Student: The target is HypA, a hydrogenase maturation nickel metallochaperone from Pseudomonadota.

Target sequence: MHEVSLIEGIVDLVAAEARKQAFSQVRVIRLRLGALGHAEPEALRFCFDAVTNGTIADGARLEIEMVPGRGWCFGCESTALLDERFAACPHCGKAPLQILAGDELQLAELEVD

Starting nanobody, numbered sequentially along the chain: QVKLQQSGGGLVQPGGSLRLSCAASESISRRYIWGWYRQAPGNQRELVATISSRGTISYADSVKGRFTISRDNAKNTVYLQMNNLEPGDTAVYYCNLIRLRDGFTFKDYWGQGTQVTVSS

This is the structural model for those sequences.
């Protein structure tokens, strides 16, 4: 499950930040999760406690903000909302669209003690 | 901007083997996840295999024991060795890379797709 590997990557980023900012405990981890990505929020929540146990992020609350998918349709010369990365344009049916938003996972904020 | 170039694929008989390759256009940071996905006509794209920068590997149940994911970090390339192919493996195969882009942001990159056809 690649969500485990993503959380491991996030923990590594948090640990590096803890060394720079000299904090030792994290209360909240806020993620911005693109809707066109392949990480599922329920899967992230499912494995979060297990992967963070015994790490700098042990006991932290996971908060996830979903970011909508947006693409540019070259046929319509306009922006379209996308539910899937490879979806055809909902207006004209042409593909592919140029992805403008919703394809990233961001560690957006930490609340620390 | 990372670009992923896929190669391999083609037509093969049941029981045959193919090796898919996917090369990134630039060096990858130490935090990444490679993946292979596939999509048959009329179906949703499904995860086949992943390998992370830590070496964690996973497979879909339908391919365990038949497919092997591997990587060559010096060539920025991921591979999928596909053995004992079945007609149900017929699909377009896509490589995927999730990598750290800007300090705190992971981004997905996708290859163009490669057709694999297993004819009976």
């Amino acid at each position: 499950m690649h969500e485990v590997s993503l959380i491991e990557g996030i923990v590594d980023l948090v640990a590096a930040e803890a060394r720079k900012q000299a904090f030792s405990q994290v209360r909240v981890i806020r993620l911005r999760l693109g809707a066109l990505g392949h990480a599922e929020p329920e899967a992230l929540r499912f494995c979060f406690d297990a992967v963070t146990n015994g790490t700098i992020a042990d006991g932290a609350r996971l908060e996830i903000e979903m970011v909508p998918g947006r693409g540019w349709c070259f046929g319509c010369e306009s922006t379209a909302l996308l539910d899937e990365r490879f979806a055809a344009c909902p207006h004209c049916g042409k593909a592919p669209l140029q992805i403008l938003a919703g394809d990233e996972l961001q560690l957006a904020e930490l609340e620390v003690d | 901007q990372v670009k992923l170039q896929q190669s391999g694929g083609g037509l093969v008989q049941p029981g045959g083997s193919l090796r898919l390759s996917c090369a990134a256009s630039e060096s990858i940071s130490r935090r990444y996840i490679w993946g292979w996905y596939r999509q048959a006509p009329g179906n949703q794209r499904e995860l086949v295999a992943t390998i992370s920068s830590r070496g964690t590997i996973s497979y879909a149940d339908s391919v365990k024991g038949r497919f092997t994911i591997s990587r060559d970090n010096a060539k920025n390339t991921v591979y999928l060795q596909m053995n004992n192919l079945e007609p149900g493996d017929t699909a377009v195969y896509y490589c995927n890379l999730i990598r750290l882009r800007d300090g705190f942001t992971f981004k997905d990159y996708w290859g163009q797709g490669t057709q694999v056809t297993v004819s009976s």

Tutor: Every structure and effect we discuss comes from computational prediction rather than measurement.

Student: Suppose the first step introduces F106Y/K107R. Would the nanobody become a poorer binder?

Tutor: Yes, a far poorer one, by prediction. In CDR3, F106 packs against target G9, L13 and L105 and hydrogen-bonds backbone to backbone with L105, while K107 forms a salt bridge with target D103. The mutant has no reliable placement. A hydroxyl may suit that greasy patch badly, but either mutation could be responsible.

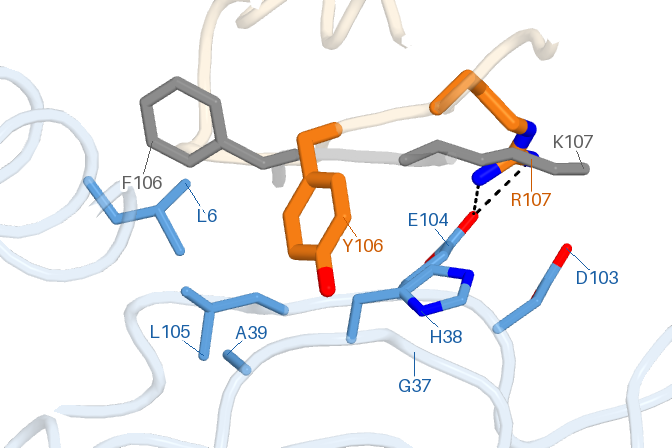
F106Y/K107R near target L6, H38, D103, E104 and L105, with old side chains gray, new ones orange and target residues blue. The close-ups each come from a single predicted structure, whose polar contacts are dashed; the description keeps to bonds found in a majority of the models.

Student: What would you expect T50N/R54K to do to binding strength?

Tutor: Probably weaken it, so the starting design remains the incumbent. In CDR2, T50 rests on target H2, and R54 forms salt bridges with target E8 and D12. Lysine keeps the charge but may bridge two carboxylates less well than arginine. The new pose is too uncertain to tell.

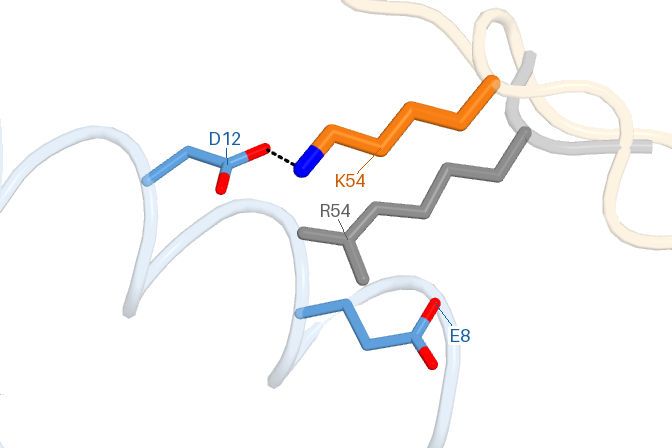
R54K beside target E8 and D12.

Student: Give a verdict on S52A/T56V: tighter, looser or the same?

Tutor: Looser, in the prediction. Both CDR2 residues only graze target S5, and T56 also brushes E8. Each mutation removes a hydroxyl near polar groups, but such light contacts explain little, and the mutant cannot be placed confidently.

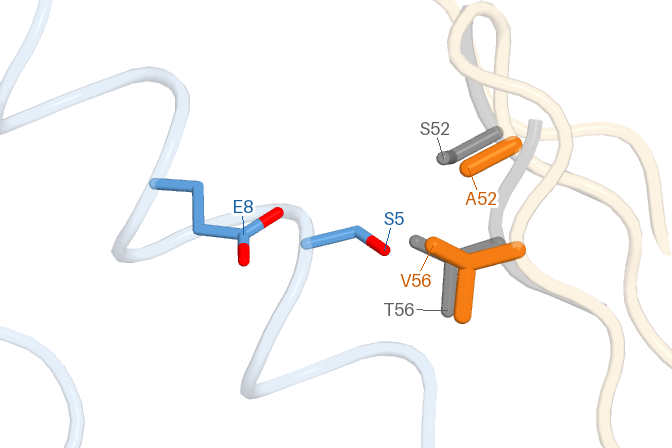
T56V and S52A near target S5 and E8.

Student: Would S58F/I98M make it a poorer binder?

Tutor: No, a better one is predicted, and it becomes the incumbent. In CDR2, F58 packs on target M1, replacing serine's hydrogen bond to that residue's backbone. In CDR3, M98 settles against target L6, which isoleucine hardly reached, and binder N96 gains contact with target H38. Added nonpolar packing plausibly helps, though the credit is shared.

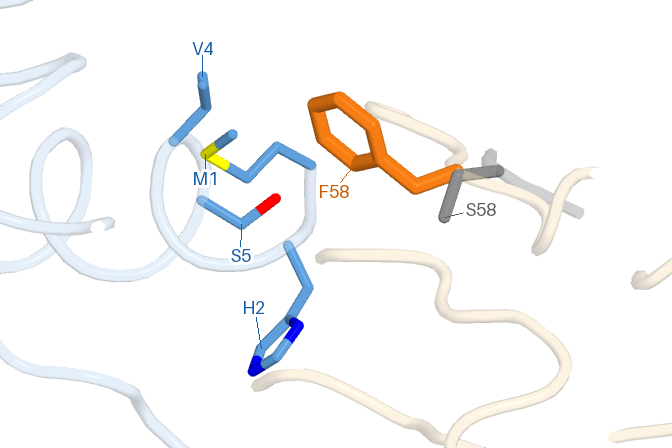
S58F beside target M1, H2, V4 and S5.

Student: What do you expect from T56Q/F106I?

Tutor: Probably much weaker binding. In the incumbent, T56 hydrogen-bonds to target E8, and F106 covers target G9 and L13. Glutamine may be too long for that bond, and isoleucine too small for that patch. With no dependable pose, both remain guesses.

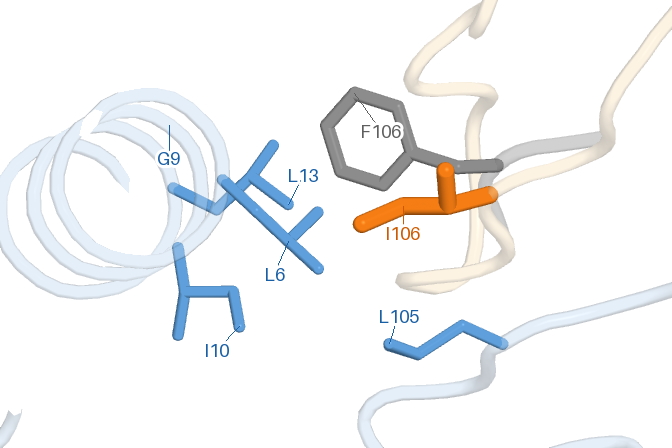
F106I among target L6, G9, I10, L13 and L105.

Student: Your verdict on S52A/R54V?

Tutor: Much looser, as modelled, with no trustworthy pose. S52 only skims target S5, whereas R54 pairs with target E8 and D12, which short, uncharged valine cannot do. I suspect that loss, although S52A has now featured in two setbacks.

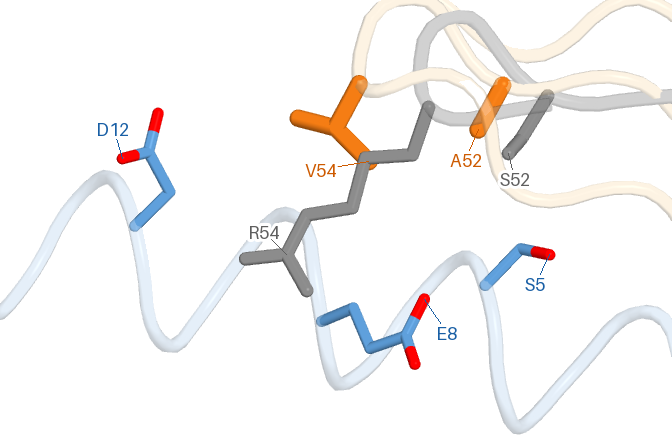
R54V and S52A near target S5, E8 and D12.

Student: Suppose we have F58D/F104Y. Is binding poorer?

Tutor: No, it is predicted to be about as good, and the incumbent stays. D58 still lies against target M1 and adds a hydrogen bond to its backbone, though binder L47 loses target H2. In CDR3, Y104 turns phenylalanine's packing on target E17 into a hydrogen bond, keeping the packing and backbone bond with target L107. Both sites seem to accept polar groups.

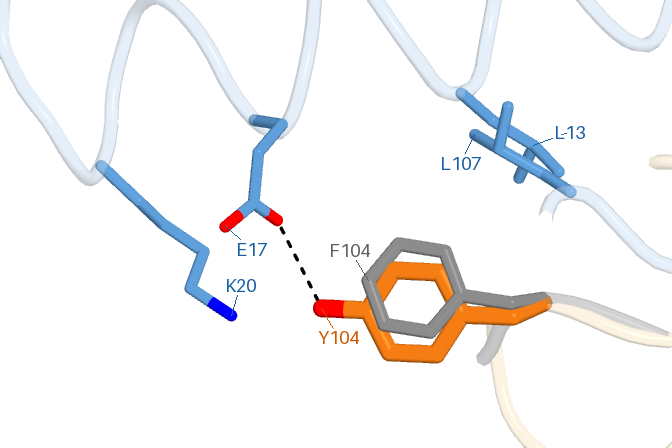
F104Y near target L13, E17, K20 and L107.

Student: What should I33E/D108S do to binding?

Tutor: Probably weaken it. I33 in CDR1 sits against target S5 and L6, and D108 in CDR3 hydrogen-bonds to target H38. The mutant's position is unresolved, but burying a charge beside leucine is likely costly, and serine may not reach the histidine.

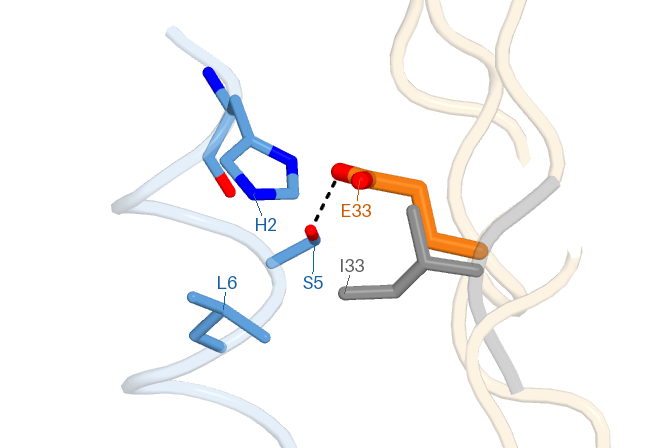
I33E near target H2, S5 and L6.

Student: Tighter, looser or the same with F58V/T105L?

Tutor: Far looser, by prediction, and no pose is convincing. F58 leans on target M1, and T105 in CDR3 on target E104. Threonine favors extended backbone, so leucine might unsettle the stretch that pairs with the target's strand. Valine at 58 could also contribute.

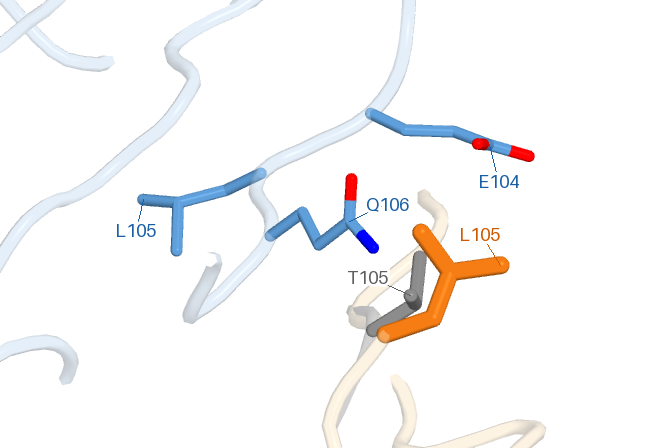
T105L beside target E104, L105 and Q106.

Student: Would R31I/M98L leave us with a poorer binder?

Tutor: No, a far better one is predicted, and it is the new incumbent. In CDR1, R31 had a salt bridge with target D12, whereas I31 packs across G9, D12 and L13 on the target helix. L98 only grazes target L6, where methionine packed. Binder F104 gains target L13, while F106 loses G9. Covering the helix with a nonpolar side chain seems the likeliest benefit, but I31 is not isolated.

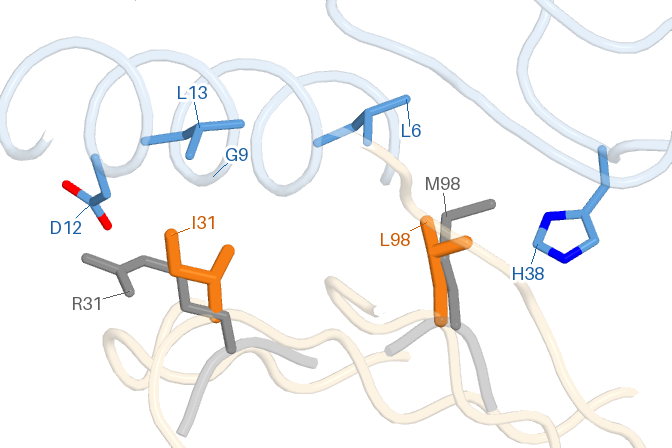
R31I/M98L near target L6, G9, D12, L13 and H38.

Student: What effect would you expect from R54W/L98M?

Tutor: Probably a large weakening. W54 spreads over target E8, G9 and D12 but gives up arginine's salt bridges. Binder R30 picks up D12 and M98 regains target L6, while binder F104 loses target L13. Packing apparently cannot replace the charge pairing, though restoring methionine may also cost something.

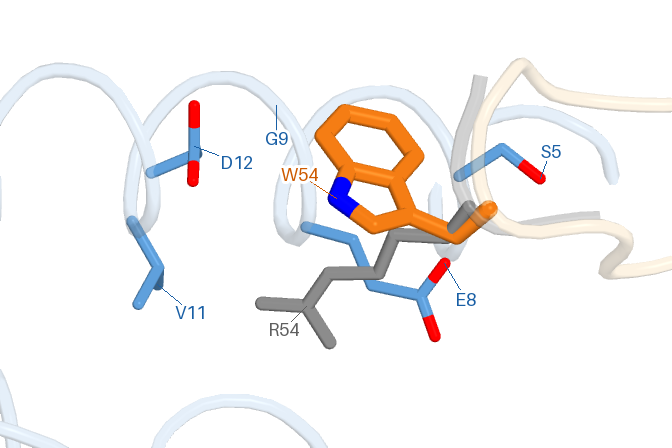
R54W near target S5, E8, G9, V11 and D12.

Student: And the verdict on T56I/F104L?

Tutor: Much looser, according to the prediction. I56 loses threonine's hydrogen bond to target E8, and binder R54 stops packing on that glutamate. L104 retains target L13 and L107, backbone bond included, but not E17. Binder L98 now packs on target L6. I suspect the disruption around E8 most.

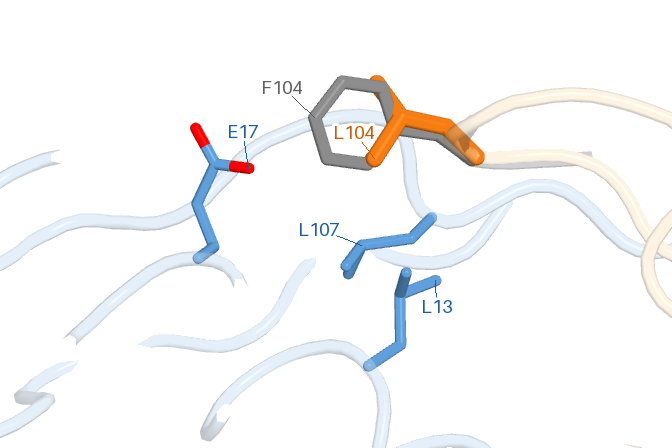
F104L beside target L13, E17 and L107.

Student: Suppose F58K/R101K is present. Is it a poorer binder?

Tutor: Yes, it is predicted to be. In CDR3, K101 preserves arginine's salt bridge with target E104, but K58 scarcely reaches target M1, where phenylalanine packed. Framework residues Y37 and L47 also lose target H38 and H2, respectively. That points tentatively to lysine at 58.

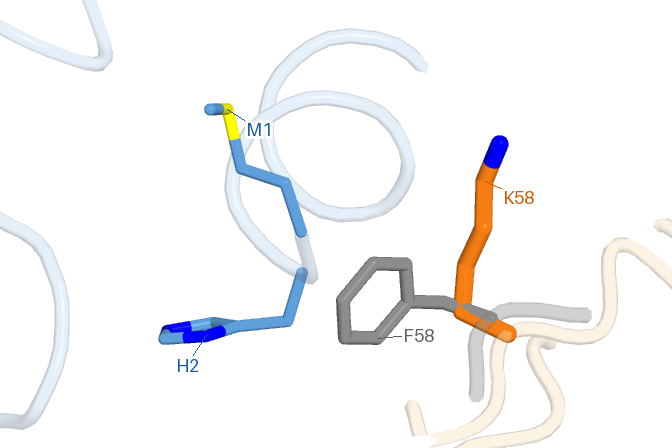
F58K near target M1 and H2.

Student: What would R99Q/K107L do to binding strength?

Tutor: Probably strengthen it, and this design takes over as incumbent. CDR3 position 99 has no lasting target contact before or after. Binder L107 packs on target D103, giving up lysine's salt bridge there and its contact with E104, and binder F58 gains target V4. That salt bridge looks dispensable, but the contacts do not clearly explain the gain.

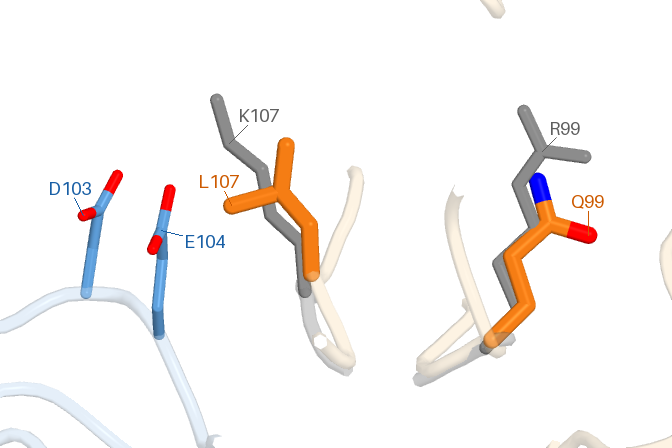
K107L and R99Q with target D103 and E104.

Student: Give a verdict on N96S/F104K.

Tutor: About the same, as modelled, so the incumbent holds. At the base of CDR3, S96 loses asparagine's hydrogen bond to target H38. K104 gives up packing on target L13 and L107, but keeps E17 and the backbone bond to L107. That bond may matter more than the ring.

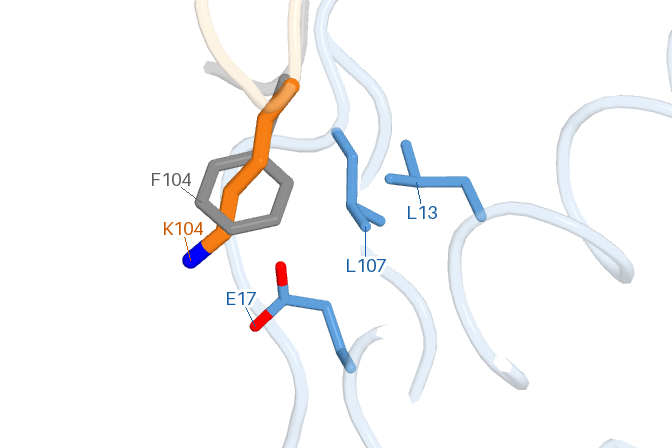
F104K near target L13, E17 and L107.

Student: Would Q99M/R101G make binding poorer?

Tutor: No, the prediction barely changes and the incumbent stays. Position 99 still makes no stable contact. G101 abandons the salt bridge with target E104, while binder L107 shifts from target D103 onto E104. This charge pair also seems optional.

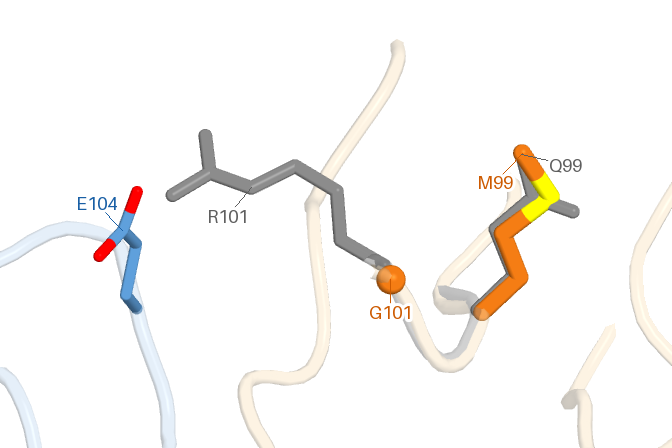
R101G and Q99M with target E104.

Student: What do you expect of L100Y/L107Y?

Tutor: Probably little change, leaving the incumbent in place. In CDR3, Y100 packs on target L13 just as leucine did. Y107 lies against target E104 instead of D103, and binder D108 loses its packing on target H38. Both positions appear to have room for a ring without profiting from it.

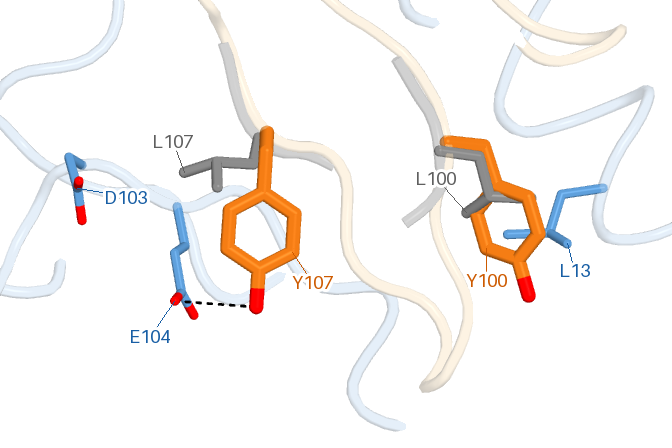
L107Y and L100Y near target L13, D103 and E104.

Student: Tighter, looser or the same for R54Y/F58Q?

Tutor: Far looser, by prediction. Y54 covers target E8, G9 and D12 and hydrogen-bonds to D12, but arginine's salt bridges vanish, with binder R30 again taking up D12. Q58 swaps packing on target H2 and V4 for hydrogen bonds to the backbone of M1 and H2. The echo of tryptophan makes position 54 the likelier cause.

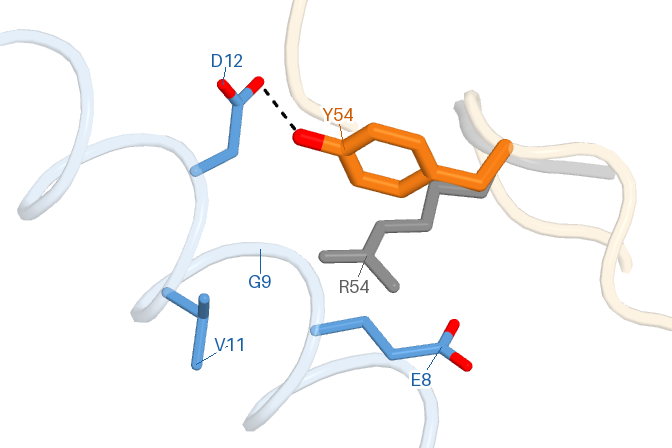
R54Y beside target E8, G9, V11 and D12.

Student: Suppose F58N/F104N is present. Is that a poorer binder?

Tutor: No, it is predicted to be about as good, and the incumbent stands. N58 loses target H2 and V4 but packs on M1 and hydrogen-bonds to its backbone. N104 sheds the ring's packing, keeps the backbone bond with target L107 and adds another bond to that backbone. Hydrogen bonds may offset the lost packing.

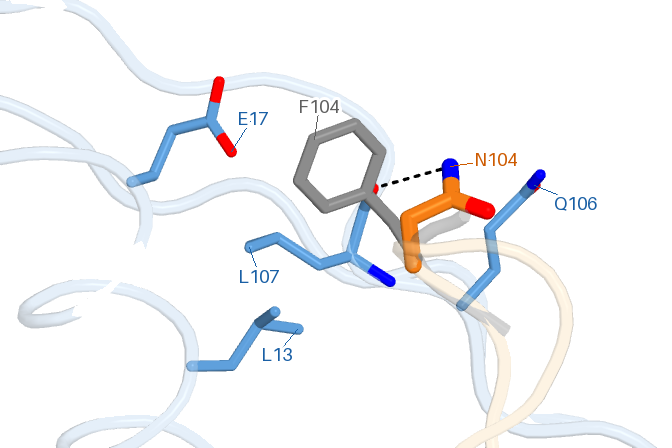
F104N near target L13, E17, Q106 and L107.

Student: Which design comes out best overall?

Tutor: The incumbent, carrying R31I/S58F/I98L/R99Q/K107L. It is predicted to bind far better than the starting design, with a confidently modelled interface.

Its sequence is: QVKLQQSGGGLVQPGGSLRLSCAASESISRIYIWGWYRQAPGNQRELVATISSRGTIFYADSVKGRFTISRDNAKNTVYLQMNNLEPGDTAVYYCNLLQLRDGFTFLDYWGQGTQVTVSS

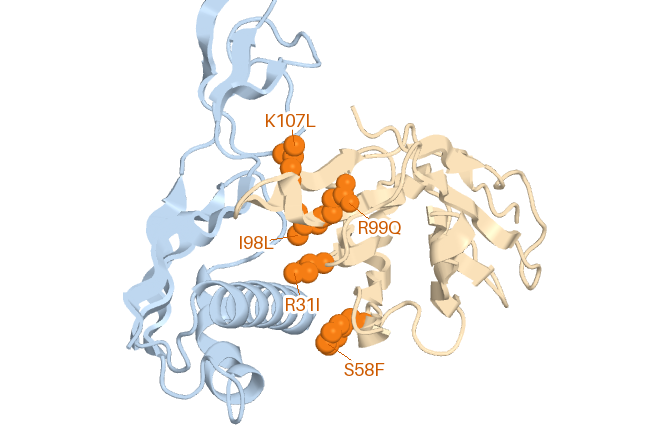
The whole final complex, with the target pale blue, the binder pale orange and side chains that differ from the start as orange spheres.

Student: So what does this target want from a binder?

Tutor: The predictions favor polar partners for the acidic side of its helix: arginine at binder 54 for target E8 and D12, and threonine at 56 for E8. Every step replacing either fares worse, though always alongside another mutation. Beside these, they favor nonpolar cover, with I31 over target G9 and L13, I33 against L6, and L100 and F106 on L13.

They also favor CDR3 pairing with the target's strand, through backbone bonds from binder 104 and 106 to target L107 and L105. Position 104 tolerates phenylalanine, tyrosine, lysine or asparagine, while T105 and F106 are best retained. At 58, phenylalanine, aspartate and asparagine all serve against target M1. Binder Y37, D108 and W110 meet target H38, and R45 and W110 meet F86.

Salt bridges from binder 31, 101 and 107 appear unnecessary. The predictions argue against trading R54 for aromatic bulk, removing the hydroxyl at 56, or placing glutamate at 33 or lysine at 58.